# Antibody Fv variants against an LprI-like domain protein

The target is a lysozyme inhibitor LprI-like N-terminal domain-containing protein from Gammaproteobacteria.

Target sequence: MNFMTKTTLALLATSGLAAALISPLANAAHPSFDCAKATHEAEQLICKDAELAELDQRLAELYATLMKHTPASQQGALKTEQRGWVKGRNDCWKSDDQRGCIKAEYRSRIKELKDR

Starting Fv: VH: EVQLVESGPALVKPTQTLTLTCSFSGFSLSTSPTVISWIRQPPGKALEWLALIIDIRGKDYITYSSSLKTRLTISKDTSKSQVVLTMTNMDPVDTATYYCAREGISLPGGAIGLDLWGRGTLVTVSS VL: QPVLTQPPSASGTPGQRVTISCSGSSSNIADYEISWYQQVPGTAPKLLIYGDNNRPSGVPDRFSGSKSATSASLAISGLQSEDEADYYCAATPKEDLDGAVFGGGTKLTVL

The predicted pose of the binder on its target:
């Protein structure tokens, strides 16, 4: 029955390695979209870059909150804006510095939506 | 009184560049994000989407059909209420009626649909 | 991008219910909004159904749309002679700015 006393000691011995390998990076590395379906070069880069994935999560959360508080008559305009922004982010494949372009797009959009 | 009207040449020779203008009235591209698309239809055949443009807060976003993108350029002139499509190196297979259409910002919940179409303009490509 | 397959033709008699299918690949249509367009010969297309199953103002309620994971359907009940037209489905991505993909069209004949 008391698996916990031996398990607790074993977990303490390996917790440093397990925590470093699994918990924080795995949770922070997932963007809001399905990476298995990502076909755009920019999306594939976001999926393998923890900082960009975190920025995507922040933007997606902000956009969802804004949509929830946007009057029904204006939700269509906001949705169309976001579809256009996604196109602009994905066009970063044309940049000499695709990662820098994507990061700048996320930071700018987050600031824009916060100012609303 | 909201409308779109296509204009351009009825006849184009092979290899020439086609320029089409979509003139619209009763709405502004700058007051709400509005997608304008070009669609073509060869005689007796299916609709084919070509390109779109939208102005969001002074920045243009443009998407082209992947199969035709090297031949297409789309632009807008907000002061003239116009969207312009240019298609290079015309060929007889490009003979079609060309439409401009608006993605409806008036559809509930931001639903996607081309709710306003021009009457179309037939472009014949022939020697 | 999905490929949308429609039957090339359909027919019915006045008063019947007719269904026009629009089939995509199994994974593509779920991420897309489906719209339907009616085109009377010699005229521009007209939006008939948007958002998978909604009618714009002025479209009779005998027109209805539905969508599953792999296909969409347009149903016309109480078929009338004026319904004789070409019908196109279109798929547009919900979350980015790509253009519509049109089906090949279905010519509906009212017998």

The site is mostly helical. It centres on target residues A77 to G88, where small side chains lie among the charged K79, E81, R83 and K87, and extends to K37, E105 and E112. Binder residues are marked HC (heavy chain) or LC (light chain), and unmarked residues belong to the target. Numbering is sequential along each chain. All structures and binding changes described here are computational predictions rather than observations.

## 1. HC position 105

The first mutation is I to S at HC position 105, in CDR-H3, where isoleucine has no consistent target contact. With this change, the complex is predicted to be more stable than the starting one, and the variant becomes the best design so far.

The serine only grazes G76. HC R57 settles against E112 and loses its salt bridge to E81, while LC D96 stops packing against V86. A smaller residue may let the loop sit more comfortably.

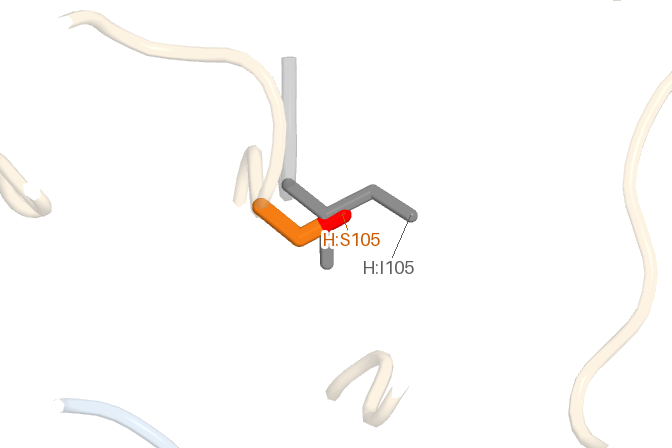
I to S at HC position 105, with the old side chain gray and the new one orange; target residues, blue in other close-ups, are too distant to appear. In every panel, a dashed line is a polar contact in that particular model; the discussion ignores those that don't recur across predictions.

## 2. HC position 57 and LC position 31

This variant combines R to V at HC position 57 with D to Y at LC position 31. The original residues form salt bridges with E112 and K37, respectively. The modelled interaction loses much strength against the best design so far, and the variant is dropped.

No reliable binding arrangement emerges. Removing both charge pairs is a plausible cause, although their contributions cannot be separated.

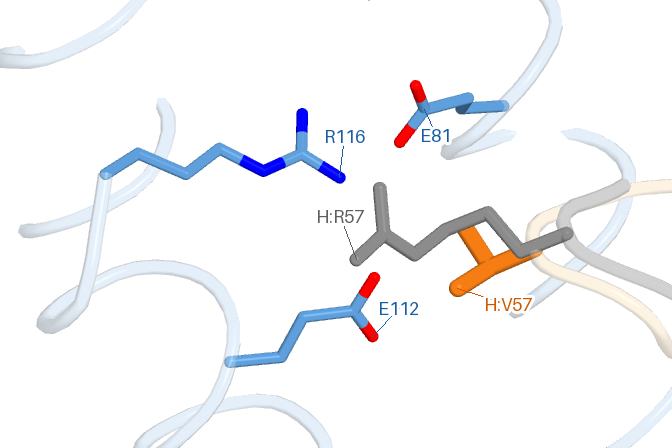
R to V at HC position 57, with target E81, E112 and R116.

## 3. HC position 109

The mutation G to T at HC position 109 replaces a CDR-H3 glycine that brushes Q75 and K79. Predicted recognition of the target is far poorer, so glycine stays.

The threonine finds no lasting contact, and HC R57 regains its E81 salt bridge while losing its packing against E112. These modest shifts hardly explain the loss; the loop may need glycine's backbone freedom.

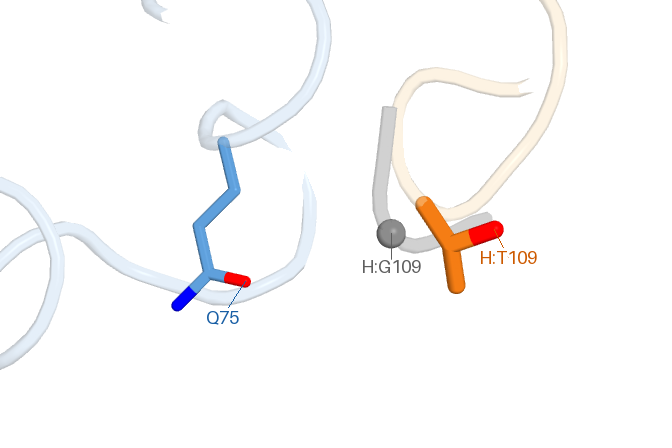
G to T at HC position 109, with target Q75.

## 4. HC position 59 and LC position 100

Here K to R at HC position 59 accompanies A to P at LC position 100. The lysine just reaches E105, and the alanine has no regular target partner. The mutant is expected to bind more avidly than the best design so far, and both mutations are kept.

HC R59 forms a salt bridge with E105, and HC R57 recovers one with E81. Arginine's longer reach probably helps, though LC P100, which stays off the target, could contribute by stiffening CDR-L3.

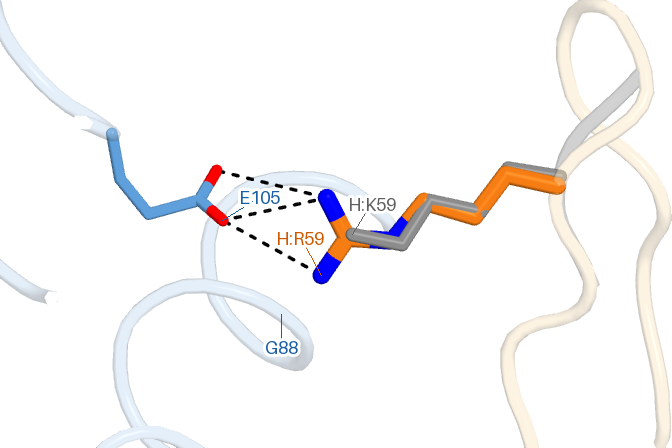
K to R at HC position 59, with target G88 and E105.

## 5. LC positions 96 and 97

CDR-L3 receives D to N at LC position 96 and L to P at LC position 97. The aspartate has a backbone hydrogen bond with R83, and the leucine lies against R83, G84 and K87. The variant is computed to be a much worse binder than the best design so far and is discarded.

LC N96 disengages, LC P97 rests on V86 and K87, and HC R59 loses its E105 salt bridge. Proline lacks a backbone NH and may reshape the loop, but neither mutation is tested alone.

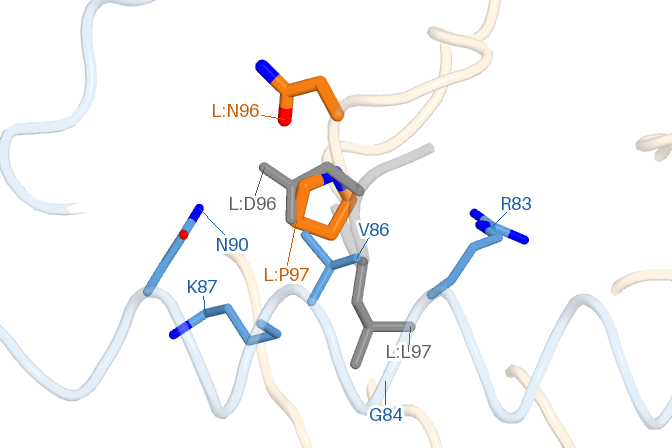
L to P at LC position 97 and D to N at LC position 96, with target R83, G84, V86 and K87.

## 6. HC position 33 and LC position 30

The mutations are P to L at HC position 33 and A to D at LC position 30. The CDR-H1 proline sits against A77 and T80, while the alanine makes no persistent contact. Once the binder acquires both, the predicted complex is more stable, and they are carried forward.

HC L33 contacts A77 and E81, whereas LC D30 remains unengaged. Leucine may cover the helix more fully, although an indirect contribution from the aspartate is possible.

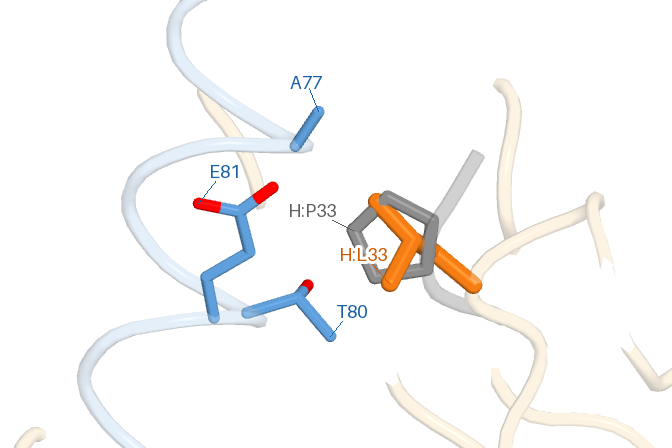
P to L at HC position 33, with target A77, T80 and E81.

## 7. HC positions 57 and 61

CDR-H2 receives R to M at HC position 57 and Y to D at HC position 61. The arginine pairs with E81 and E112, near the like-charged R109 and R116, and the tyrosine covers G84 and G88. The computed interaction is far weaker than that of the best design so far, and neither mutation is kept.

The Fv docks differently: HC M57 meets L59, A60, Y63 and Q82, and HC D61 forms a salt bridge with K79. Losing a cation and adding an anion probably disfavors the original position beside the target's glutamates.

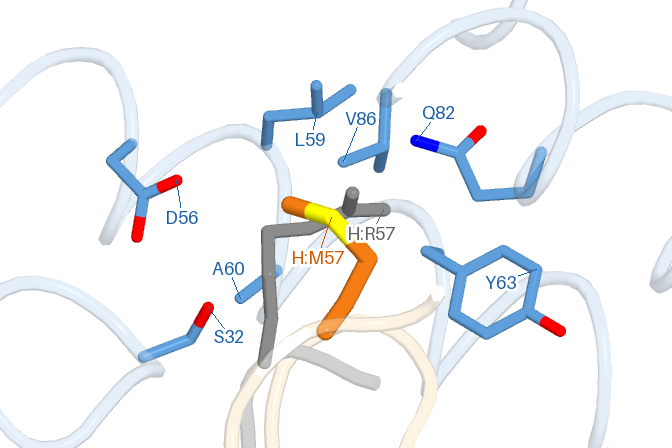
R to M at HC position 57, with the old binder laid onto the new pose near target L59, A60, Y63 and Q82.

## 8. HC position 33

The mutation L to A at HC position 33 shortens the side chain touching A77 and E81. Modelled recognition is poorer, and leucine is retained.

Alanine contacts A77 and T80, as proline did. This isolated change supports a role for leucine, probably through its larger nonpolar surface.

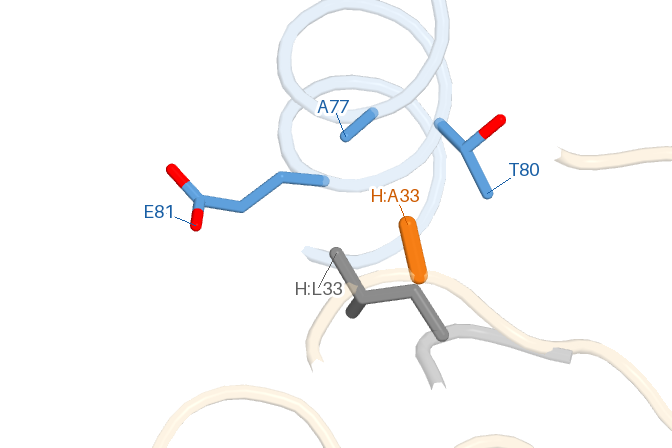
L to A at HC position 33, with target A77, T80 and E81.

## 9. HC positions 61 and 112

This variant pairs Y to Q at HC position 61 with I to D at HC position 112. The tyrosine lies over G84 and G88, and the isoleucine against R83. The mutant is expected to bind far less avidly than the best design so far and is set aside.

HC Q61 merely skims G84, K87, G88 and D91. HC D112 holds no contact, despite its potential to pair with R83. Both positions appear to prefer nonpolar packing, though either could dominate the loss.

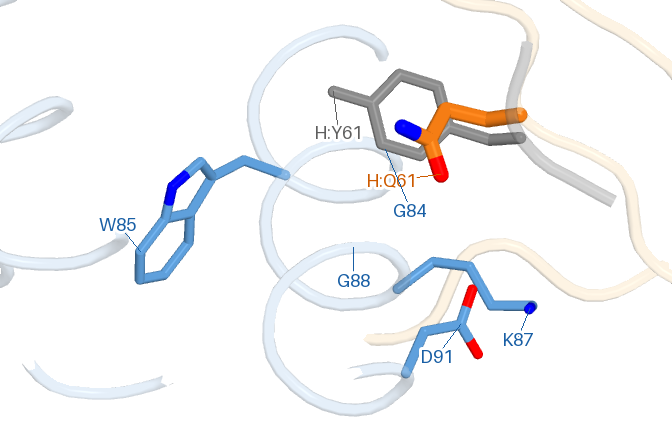
Y to Q at HC position 61, with target G84, K87, G88 and D91.

## 10. HC position 61 and LC position 96

Here Y to I at HC position 61 accompanies D to I at LC position 96. The tyrosine covers G84 and G88, and the aspartate has its backbone hydrogen bond with R83. The variant is predicted to be a better binder than the best design so far and replaces it.

HC I61 contacts G84 and K87. LC I96 keeps the hydrogen bond and adds packing against V86 and K87, while LC P93 and LC K94 gain backbone hydrogen bonds to R83. Together, the isoleucines may enclose the aliphatic stem of K87 and help seat CDR-L3.

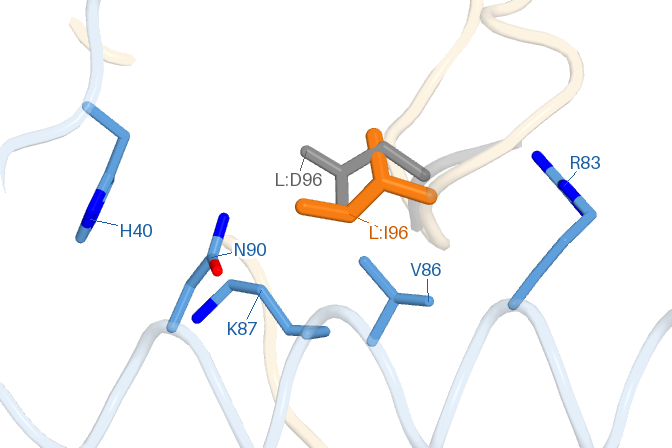
D to I at LC position 96, with target R83, V86 and K87.

## 11. LC position 97

The mutation L to D at LC position 97 replaces a leucine that rests on R83 and G84 and shares a backbone-to-backbone hydrogen bond with R83. With aspartate, the complex is predicted to be far less stable, so leucine stays.

The Fv can no longer be placed with confidence. Burying a carboxylate here probably costs more than the nearby positive charges repay.

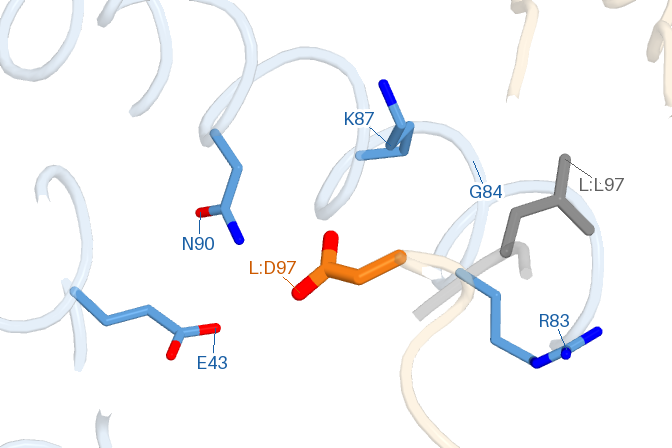
L to D at LC position 97, laid onto the earlier design's pose, with target E43, R83, G84 and K87.

## 12. HC position 112 and LC position 97

The mutations are I to L at HC position 112 and L to Y at LC position 97. Both original residues lie against R83, and the LC leucine also meets G84. The modelled interaction loses a great deal of strength against the best design so far, and the pair is dropped.

Both replacements still contact R83, and LC Y97 also reaches G84 and K87. However, LC P93 and LC I96 lose their backbone hydrogen bonds to R83, and HC G110 switches its bond from K79 to R83. The altered side-chain shapes may disturb this network.

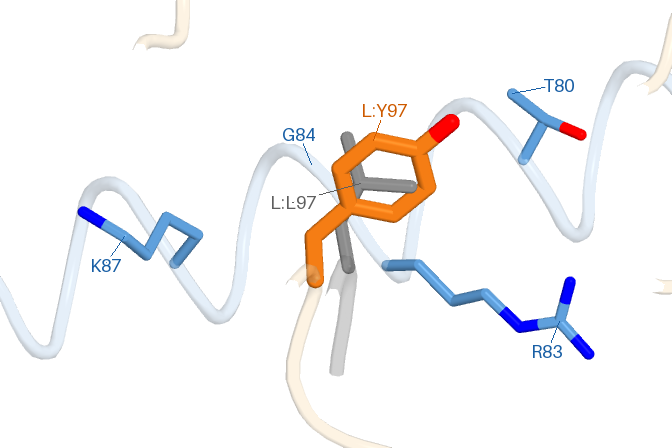
L to Y at LC position 97, with target T80, R83, G84 and K87.

## 13. LC positions 95 and 96

This variant carries E to Y at LC position 95 and I to S at LC position 96. The glutamate lightly touches R83 and V86; the isoleucine packs against V86 and K87 and has a backbone hydrogen bond with R83. Predicted recognition is poorer, and neither mutation is retained.

LC Y95 remains peripheral, LC S96 only brushes the isoleucine's partners, and LC P93 and LC K94 lose their bonds to R83. Serine is probably too small and polar to hold the loop in place.

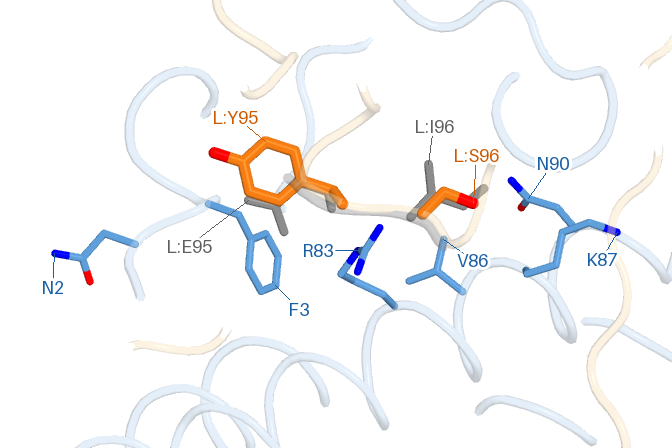
I to S at LC position 96 and E to Y at LC position 95, with target R83, V86 and K87.

## 14. HC positions 103 and 110

CDR-H3 receives E to W at HC position 103 and G to Q at HC position 110. The glutamate grazes R83, and the glycine makes a backbone hydrogen bond to K79. The mutant is expected to bind less avidly than the best design so far and is not adopted.

The binding orientation changes, and neither new residue engages the target consistently. The added bulk may not fit the original arrangement.

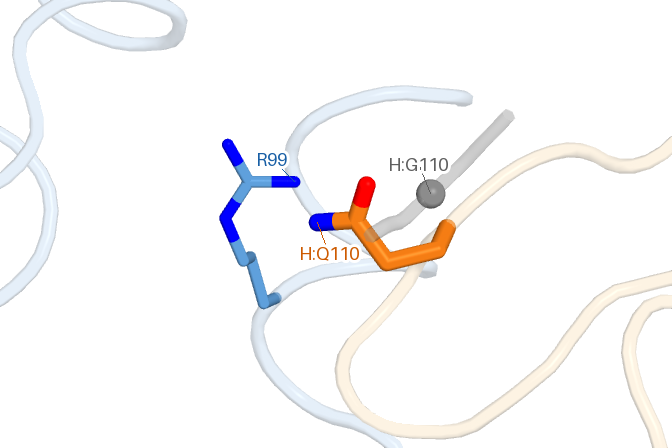
G to Q at HC position 110, with the old binder laid onto the new pose near target R99.

## Final design and target preferences

Variant 10 is the best overall and is predicted to bind far better than the start, with a confidently modelled interface. It carries HC L33, R59, I61 and S105, and LC D30, I96 and P100.

Final Fv: VH: EVQLVESGPALVKPTQTLTLTCSFSGFSLSTSLTVISWIRQPPGKALEWLALIIDIRGRDIITYSSSLKTRLTISKDTSKSQVVLTMTNMDPVDTATYYCAREGSSLPGGAIGLDLWGRGTLVTVSS VL: QPVLTQPPSASGTPGQRVTISCSGSSSNIDDYEISWYQQVPGTAPKLLIYGDNNRPSGVPDRFSGSKSATSASLAISGLQSEDEADYYCAATPKEILDGPVFGGGTKLTVL

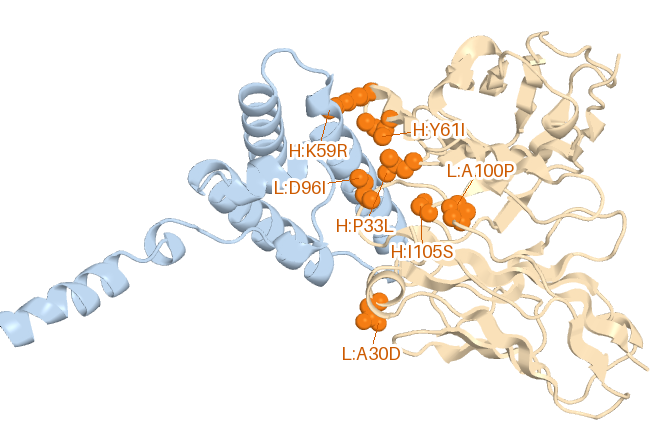
The final complex, with the target pale blue, the binder pale orange and side chains that differ from the start as orange spheres.

The predictions favor aliphatic side chains along the target helix: HC L33 at A77, HC I56 and HC I61 around G84, HC I112 and LC L97 at R83, and LC I96 at V86 and K87. R83 also anchors the CDR-L3 backbone through hydrogen bonds. Around this core, the favored design pairs HC R57 and HC R59 with E112 and E105, and LC D31 and LC E33 with K37 and K79.

They also favor keeping CDR-H3 small at HC S105, G109 and G110. They argue against placing acidic or small polar residues at the packing positions, replacing LC L97, or removing the outer salt bridges. Preferences drawn only from paired mutations remain less certain.